# A nanobody against hydroxyisourate hydrolase, mutation by mutation

Our surface was a patch of β-strands on hydroxyisourate hydrolase from Actinomycetes, where valines, an alanine and a tryptophan lay among arginines and acidic side chains. The binder covering it was a nanobody of 113 residues.

Target: MVLSVEVVDCSFGMAAADVGVVLTRQVGLRWRELASGRTGTDGRLAIWTEPTIDAGIYQLAVDLDGYYSILGAVPLHPRAVVEFRVADPDADLHLPLMVTSNSYLSYRGCG

Starting nanobody: QVQLQESGGGLVQPGGSLRLSCAASGTSSLSDFGGWYRQAPGKERELVASILGEDNPDYAESVEGRFTISRDNVKNTLYLQMNSLKPEDTAMYYCRDLFRDSWGQGTQVTVSS

The two are predicted to dock like this:
Amino acid sequence: MVLSVEVVDCSFGMAAADVGVVLTRQVGLRWRELASGRTGTDGRLAIWTEPTIDAGIYQLAVDLDGYYSILGAVPLHPRAVVEFRVADPDADLHLPLMVTSNSYLSYRGCG
Amino acid sequence: QVQLQESGGGLVQPGGSLRLSCAASGTSSLSDFGGWYRQAPGKERELVASILGEDNPDYAESVEGRFTISRDNVKNTLYLQMNSLKPEDTAMYYCRDLFRDSWGQGTQVTVSS
């Protein structure tokens, strides 16, 4: 199963490159780091590429402070945090994130 | 660029304690999304403890109850208090800023009788 992230900067109509991303899973009352990475020049990152993933509740954290500091801006949200469910351990997921300095929008991408 | 500096490593007897520090220079997320990792000779680098934007830090099973990760947001510094040290804890210890994918140079911890 592949879990992929795409970050699009809607203020400038371009892919958000070199954006830090951390994937965590809920384990009891704690969150466990599973993977981390940075978006490529196309704004994409395949953050999980193992054959399967445990079903459960996950969070994707995206470093907006880091991205916008290079652009000379201070974003309203220092990071975007998206909590989502994995129900089918074998099914691919694509999670686009549209960002501006004052907002972010997350949804499940169609493939 | 973020630069990370570890300190506090050394030689200690079994049952002893050490406190590691990691200071960040530059723009950093170390105190929000940071962790301690270790690598023993001939082994892969492994997670020891991490702060992942939550009040409830995560620990490797082998160190839970003995090690405590903490942070100082004002100083942008990450700490690892290591108690009840065992020879198996001997390794090079690294701090990491997860968002920036930045690593420190490491500090050696050696536990020997």

Nothing was measured at the bench: every structure and every outcome was computed. Numbering runs sequentially along each chain, without an antibody scheme. All mutations were in the binder, and each mutant was built on, and compared with, the best design so far. I'll say whenever one was kept.

## Serine in place of Leu52

Leu52, in CDR2, rested against the target's Thr24, Trp31, Arg32 and Glu33. Consider serine here, which worsened predicted binding. No reliable pose emerged, perhaps because serine was too small and polar to cover that patch.

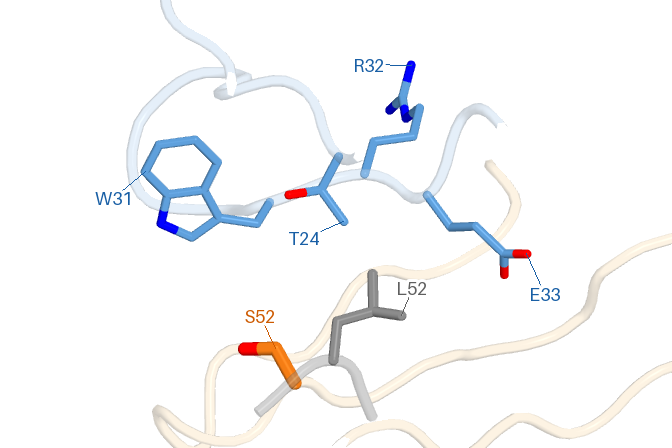
Serine (orange) in place of Leu52 (gray), with target Thr24, Trp31, Arg32 and Glu33 (blue). Here and below, any dashes link polar atoms that lie close in one sampled model; only those that persist from model to model count as bonds in the text.

## Tyrosine in place of Phe33, threonine in place of Ser50

Phe33, in CDR1, lay against target Val22, Ala61 and Arg79; Ser50 had no steady partner. This mutant was predicted to bind better, and was kept. Tyrosine preserved the ring's contacts, threonine grazed target Glu33, and binder Asp55 met target Trp31. Neither mutation could be credited alone.

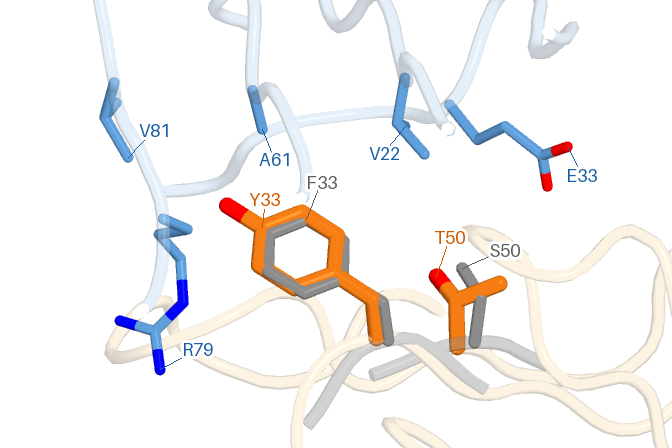
Tyrosine and threonine in place of Phe33 and Ser50, with target Val22, Glu33, Ala61 and Arg79.

## Serine in place of Asp32, threonine in place of Arg96

Asp32 formed a salt bridge with target Arg79. Arg96, in CDR3, formed another with target Glu33 and hydrogen-bonded to Ser36. Binding-wise, the modelled mutant was badly impaired. Serine still hydrogen-bonded to Arg79, but threonine found no partner and the pose shifted. Losing both charge pairs probably hurt.

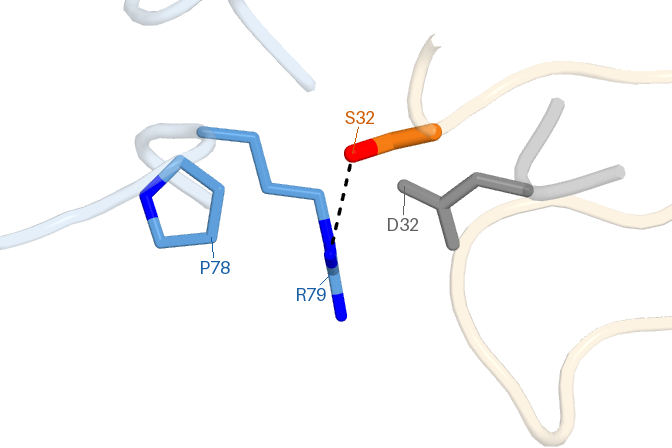
Serine in place of Asp32, with target Pro78 and Arg79.

## Glutamate in place of Asp58, isoleucine in place of Arg96

Asp58 paired with target Arg30 and Arg32, while Arg96 held target Glu33 and Ser36. Predicted binding of the target deteriorated sharply. Glutamate kept the Arg32 bridge and reached Glu33's backbone, but isoleucine made no steady contact, so I suspect the missing arginine.

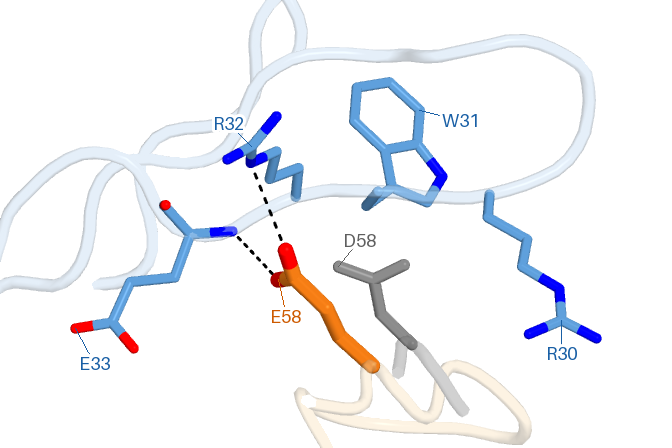
Glutamate in place of Asp58, with target Arg30, Arg32 and Glu33.

## Threonine in place of Tyr59, glutamine in place of Arg96

Tyr59 brushed target Arg30 and Arg32; Arg96 still held Glu33 and Ser36. Computed binding after these mutations was weaker. Threonine only grazed Arg32, and glutamine engaged nothing steadily, suggesting that polarity could not replace arginine's charge and reach.

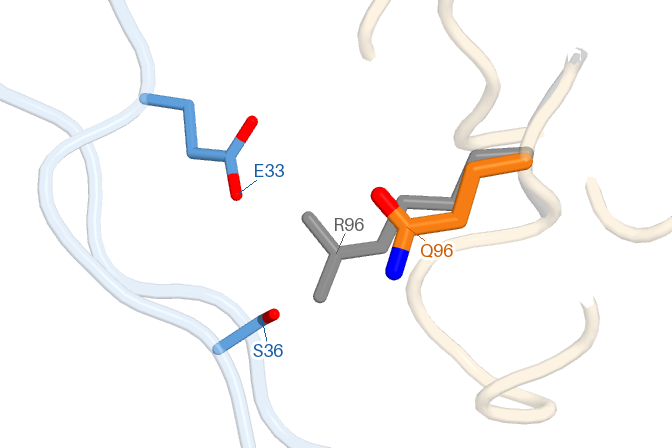
Glutamine in place of Arg96, with target Glu33 and Ser36.

## Proline in place of Asp32, glutamine in place of Asn56

Asp32 bridged to target Arg79, and Asn56 skimmed target Leu29 and Arg30. Consider this pair of mutations, which improved predicted binding and was kept. Proline only grazed Arg79, glutamine retained the light contacts, and binder Asp101 met target Arg38. That salt bridge was apparently dispensable; proline may have steadied CDR1.

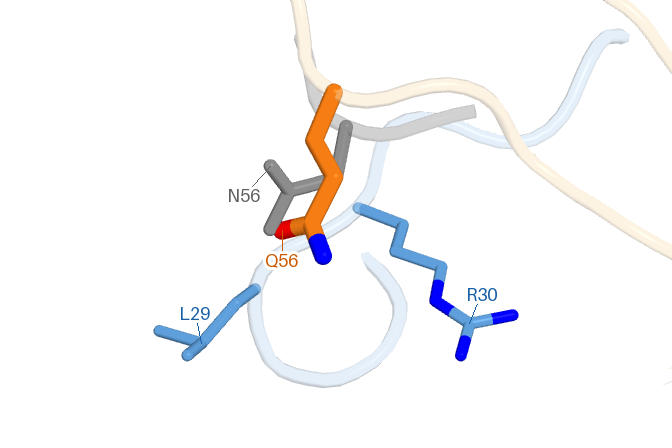
Glutamine in place of Asn56, with target Leu29 and Arg30.

## Serine in place of Gly53, phenylalanine in place of Gln56

Gly53 just reached target Arg79, and Gln56 target Leu29 and Arg30. The mutant was predicted to bind worse. Serine had no steady partner, phenylalanine merely brushed target Trp31, and binder Leu98 moved from target Glu33 to Val22. Added bulk may have disturbed CDR2.

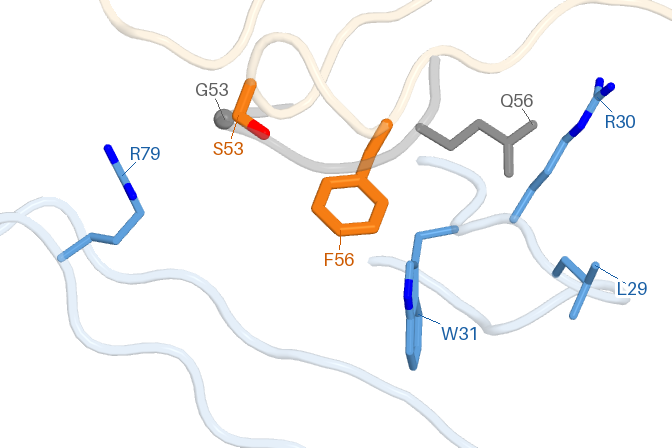
Serine and phenylalanine in place of Gly53 and Gln56, with target Leu29, Arg30, Trp31 and Arg79.

## Leucine in place of Pro57

Pro57 lightly touched target Arg30. Binding-wise, the leucine mutant was improved in the prediction, and became the best design so far. Leucine touched Arg30 just as lightly, but binder Tyr59 gained a backbone hydrogen bond to target Arg32, and Leu98 regained target Val22. Removing proline plausibly freed the neighbouring backbone.

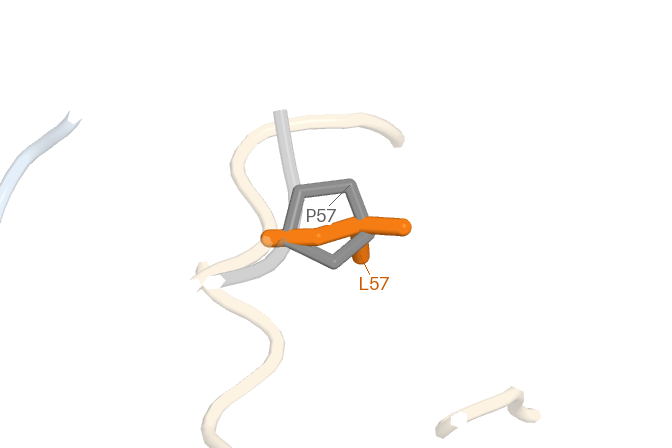
Leucine in place of Pro57, with no target residue near enough to draw.

## Phenylalanine in place of Leu52, tyrosine in place of Phe99

Leu52 now grazed target Thr24 and Trp31. Phe99 nestled among target Gly20, Val22, Ala61, Val62, Asp63 and Arg79, with a backbone hydrogen bond to Arg38. Modelled binding of the target deteriorated greatly. No dependable pose remained; perhaps the snug site around Phe99 had no room for a hydroxyl, though either mutation could have contributed.

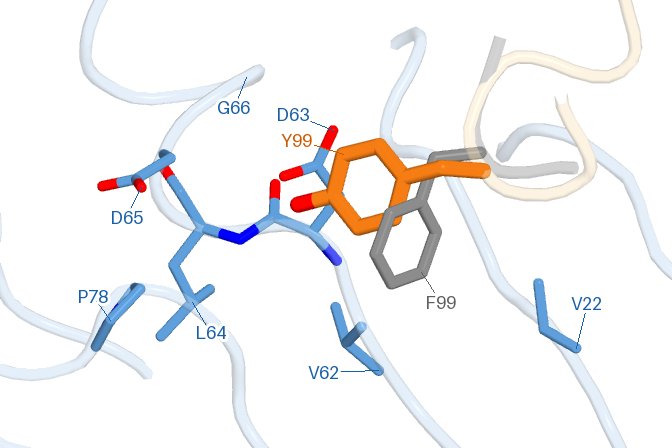
Tyrosine in place of Phe99, laid onto the earlier pose, with target Val22, Val62 and Asp63.

## Serine in place of Thr50, proline in place of Leu57

Thr50 skimmed target Glu33, and Leu57 target Arg30. Predicted binding after these reversions was much weaker. Serine still skimmed Glu33, proline lost contact, and binder Tyr59's backbone bond disappeared, supporting the idea that proline constrained this stretch.

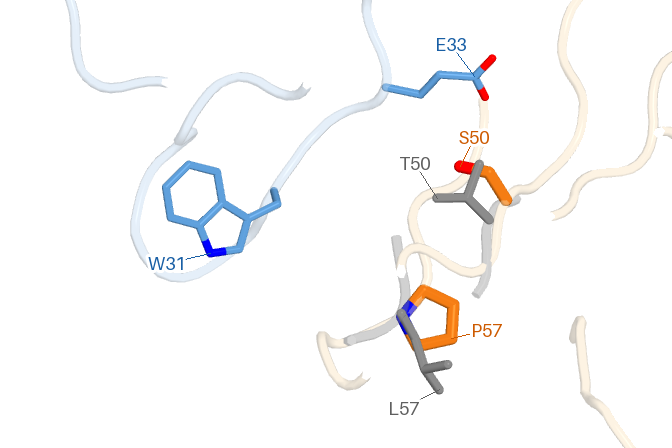
Serine and proline in place of Thr50 and Leu57, with target Trp31 and Glu33.

## Glycine in place of Pro32, aspartate in place of Tyr33

Pro32 brushed target Arg79, while Tyr33 covered target Val22, Ala61 and Arg79. Consider this combination, which greatly worsened predicted binding. The binder could not be placed confidently, possibly reflecting a looser loop, a charge facing nonpolar residues, or both.

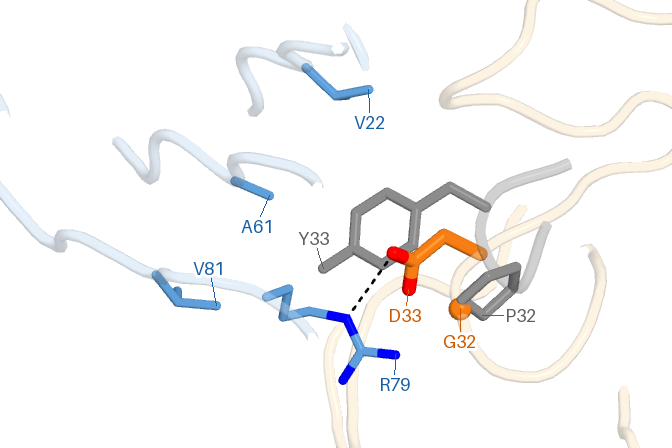
Glycine and aspartate in place of Pro32 and Tyr33, with target Val22, Ala61 and Arg79.

## Serine in place of Thr50, alanine in place of Leu98

Thr50 grazed target Glu33; Leu98 leaned on that residue and Val22. The mutant was expected to bind worse. Serine lost contact, alanine kept only Val22, and binder Tyr37 and Tyr59 lost their hydrogen bonds. Smaller side chains probably left gaps around Glu33.

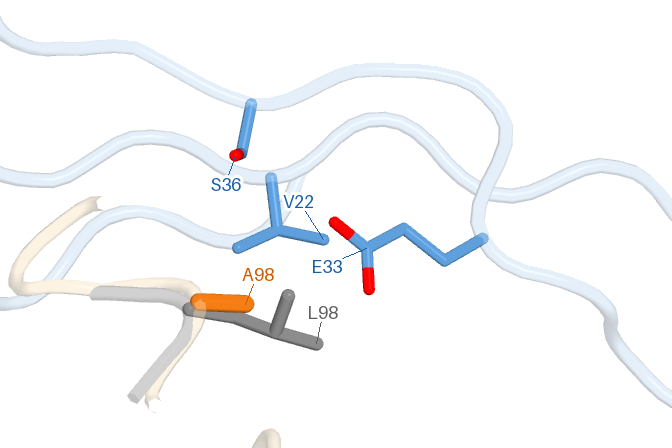
Alanine in place of Leu98, with target Val22, Glu33 and Ser36.

## Phenylalanine in place of both Tyr33 and Leu52

Tyr33 covered target Val22, Ala61 and Arg79; Leu52 brushed target Thr24 and Trp31. Binding-wise, the modelled mutant was impaired. Phe33 kept the same partners and Phe52 settled against Thr24, so the contacts did not explain the decline.

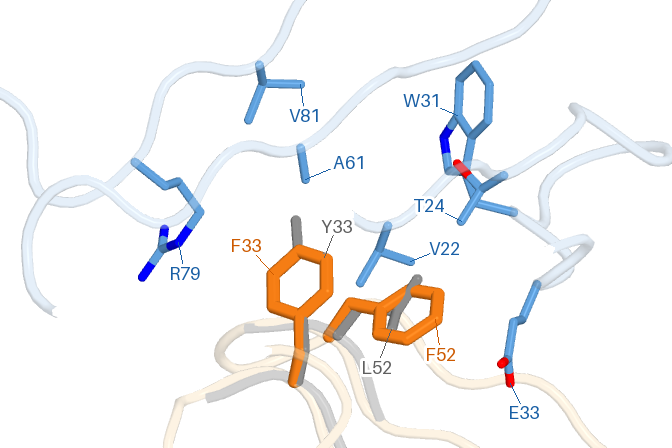
Phenylalanines in place of Tyr33 and Leu52, with target Val22, Thr24, Trp31, Ala61 and Arg79.

## Aspartate in place of Tyr33

Here only the ring over target Val22, Ala61 and Arg79 was exchanged. Predicted binding of the target deteriorated severely. No trustworthy pose emerged even with Pro32 present, suggesting that a possible charge pair with Arg79 could not replace aromatic packing.

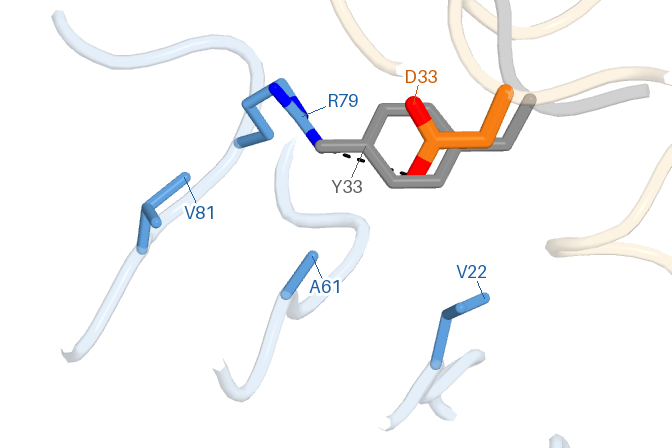
Aspartate in place of Tyr33, with target Val22, Ala61, Arg79 and Val81.

## Histidine in place of Phe99, aspartate in place of Arg100

Phe99 filled the site around target Val22, Ala61 and Val62, while Arg100 skimmed target Arg38. Computed binding after these mutations was far weaker. The pose was uncertain. Histidine may have been too polar, or aspartate may have repelled target Asp63.

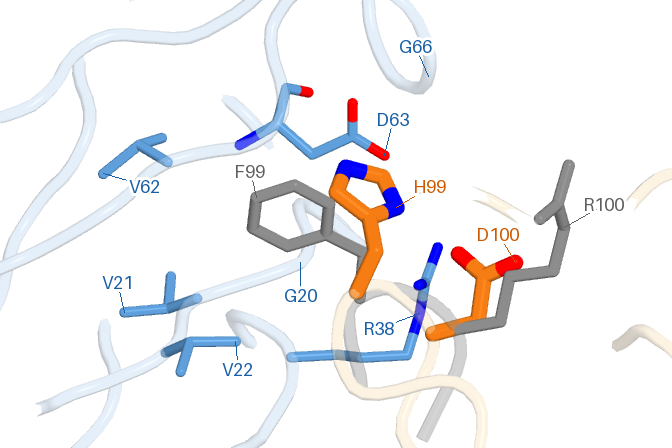
Histidine and aspartate in place of Phe99 and Arg100, laid onto the earlier pose, with target Val22, Arg38 and Asp63.

## Tyrosine in place of Asp58, asparagine in place of Arg100

Asp58 was salt-bridged to target Arg32, and Arg100 grazed target Arg38. Consider these neutral replacements, which markedly worsened predicted binding. No reliable pose was found. The lost bridge seemed a likely cause, although both mutants lacking Arg100 had fared badly.

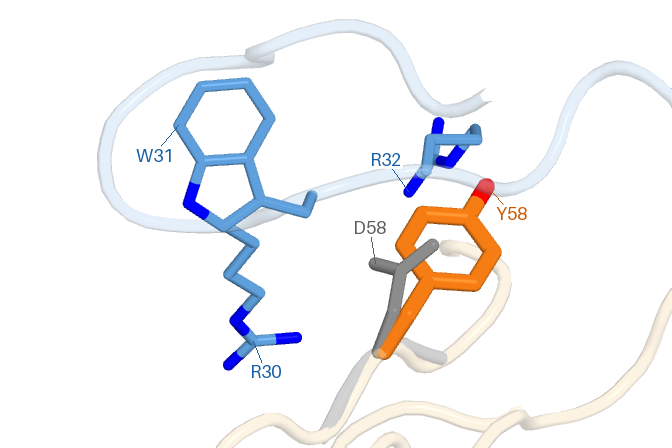
Tyrosine in place of Asp58, laid onto the earlier pose, with target Arg30, Trp31 and Arg32.

## Phenylalanine in place of Gln56, histidine in place of Tyr59

Gln56 now brushed target Trp31 and Gln59; binder Tyr59 made its backbone bond to target Arg32. The mutant was predicted to bind much worse. Phenylalanine lay against Trp31, but histidine only grazed target Arg30 and Arg32. The new packing apparently could not offset a looser hold on Arg32.

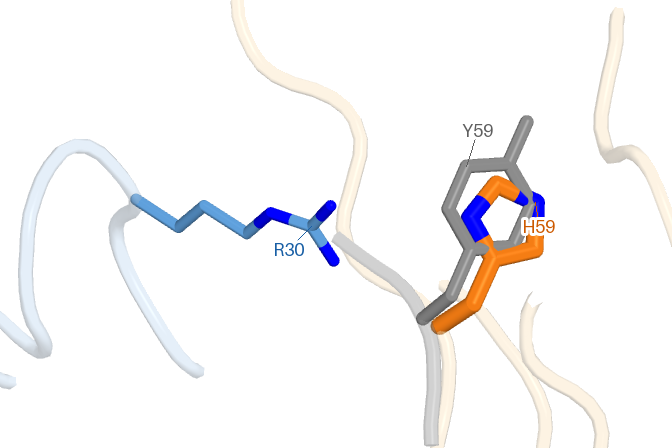
Histidine in place of Tyr59, with target Arg30.

## Glutamine in place of Tyr33

Tyr33, remember, covered target Val22, Ala61 and Arg79. Binding-wise, the modelled glutamine mutant was heavily impaired. Glutamine merely brushed Arg79, and contacts rearranged elsewhere, with binder Tyr59 and Arg96 losing hydrogen bonds. The ring probably helped seat the whole binder.

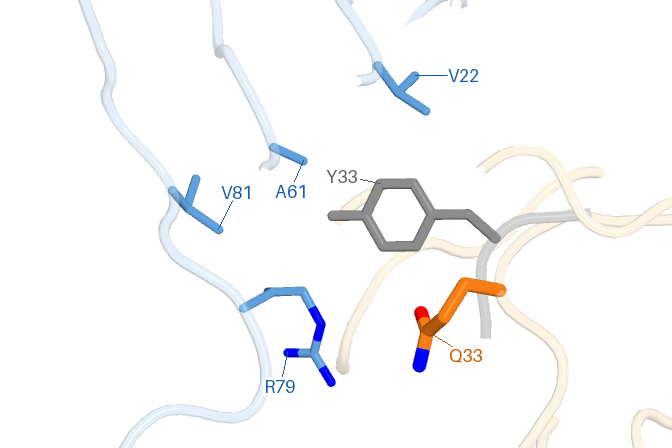
Glutamine in place of Tyr33, with target Val22, Ala61 and Arg79.

## Tryptophan in place of Leu57, arginine in place of Tyr59

Leu57 skimmed target Arg30, and Tyr59 hydrogen-bonded to target Arg32. Predicted binding of the target deteriorated steeply. Tryptophan only grazed Arg30, the new arginine sat close to that same positive residue, and binder Arg96 lost its salt bridge. Charge repulsion plausibly contributed.

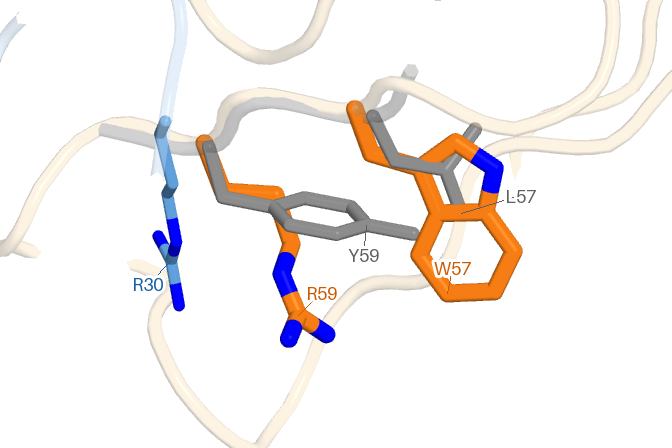
Tryptophan and arginine in place of Leu57 and Tyr59, with target Arg30.

## The final design and what this target wants

The best design overall carried tyrosine in place of Phe33, threonine in place of Ser50, proline in place of Asp32, glutamine in place of Asn56 and leucine in place of Pro57. It was predicted to bind far better than the start, with a confidently modelled interface.

Final nanobody: QVQLQESGGGLVQPGGSLRLSCAASGTSSLSPYGGWYRQAPGKERELVATILGEDQLDYAESVEGRFTISRDNVKNTLYLQMNSLKPEDTAMYYCRDLFRDSWGQGTQVTVSS

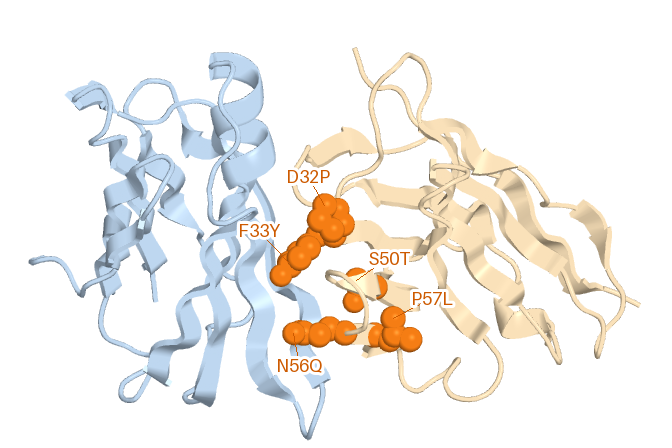
The final complex, with the target pale blue, the binder pale orange and the mutated side chains as orange spheres.

So what did the predictions favor? They favored aromatic rings at binder positions 33 and 99, here tyrosine and phenylalanine, over target Val22 and Ala61, with the binder's Leu98 alongside. Around that core they favored complementary charges: binder Arg96 against target Glu33, and binder Asp58 against target Arg32. Binder Tyr37 and Glu64 also engaged target Glu33 and Arg30, respectively, but were never varied. In CDR2, they favored leucine at 57 and tyrosine at 59, preserving the backbone bond to target Arg32.

The clearest things to avoid in the binder, from single mutations, were aspartate or glutamine at 33, serine at 52 and proline at 57. Paired mutations also argued, less directly, against replacing Arg96, Phe99 or Arg100, shrinking Leu98, or putting a positive charge beside the target's Arg30.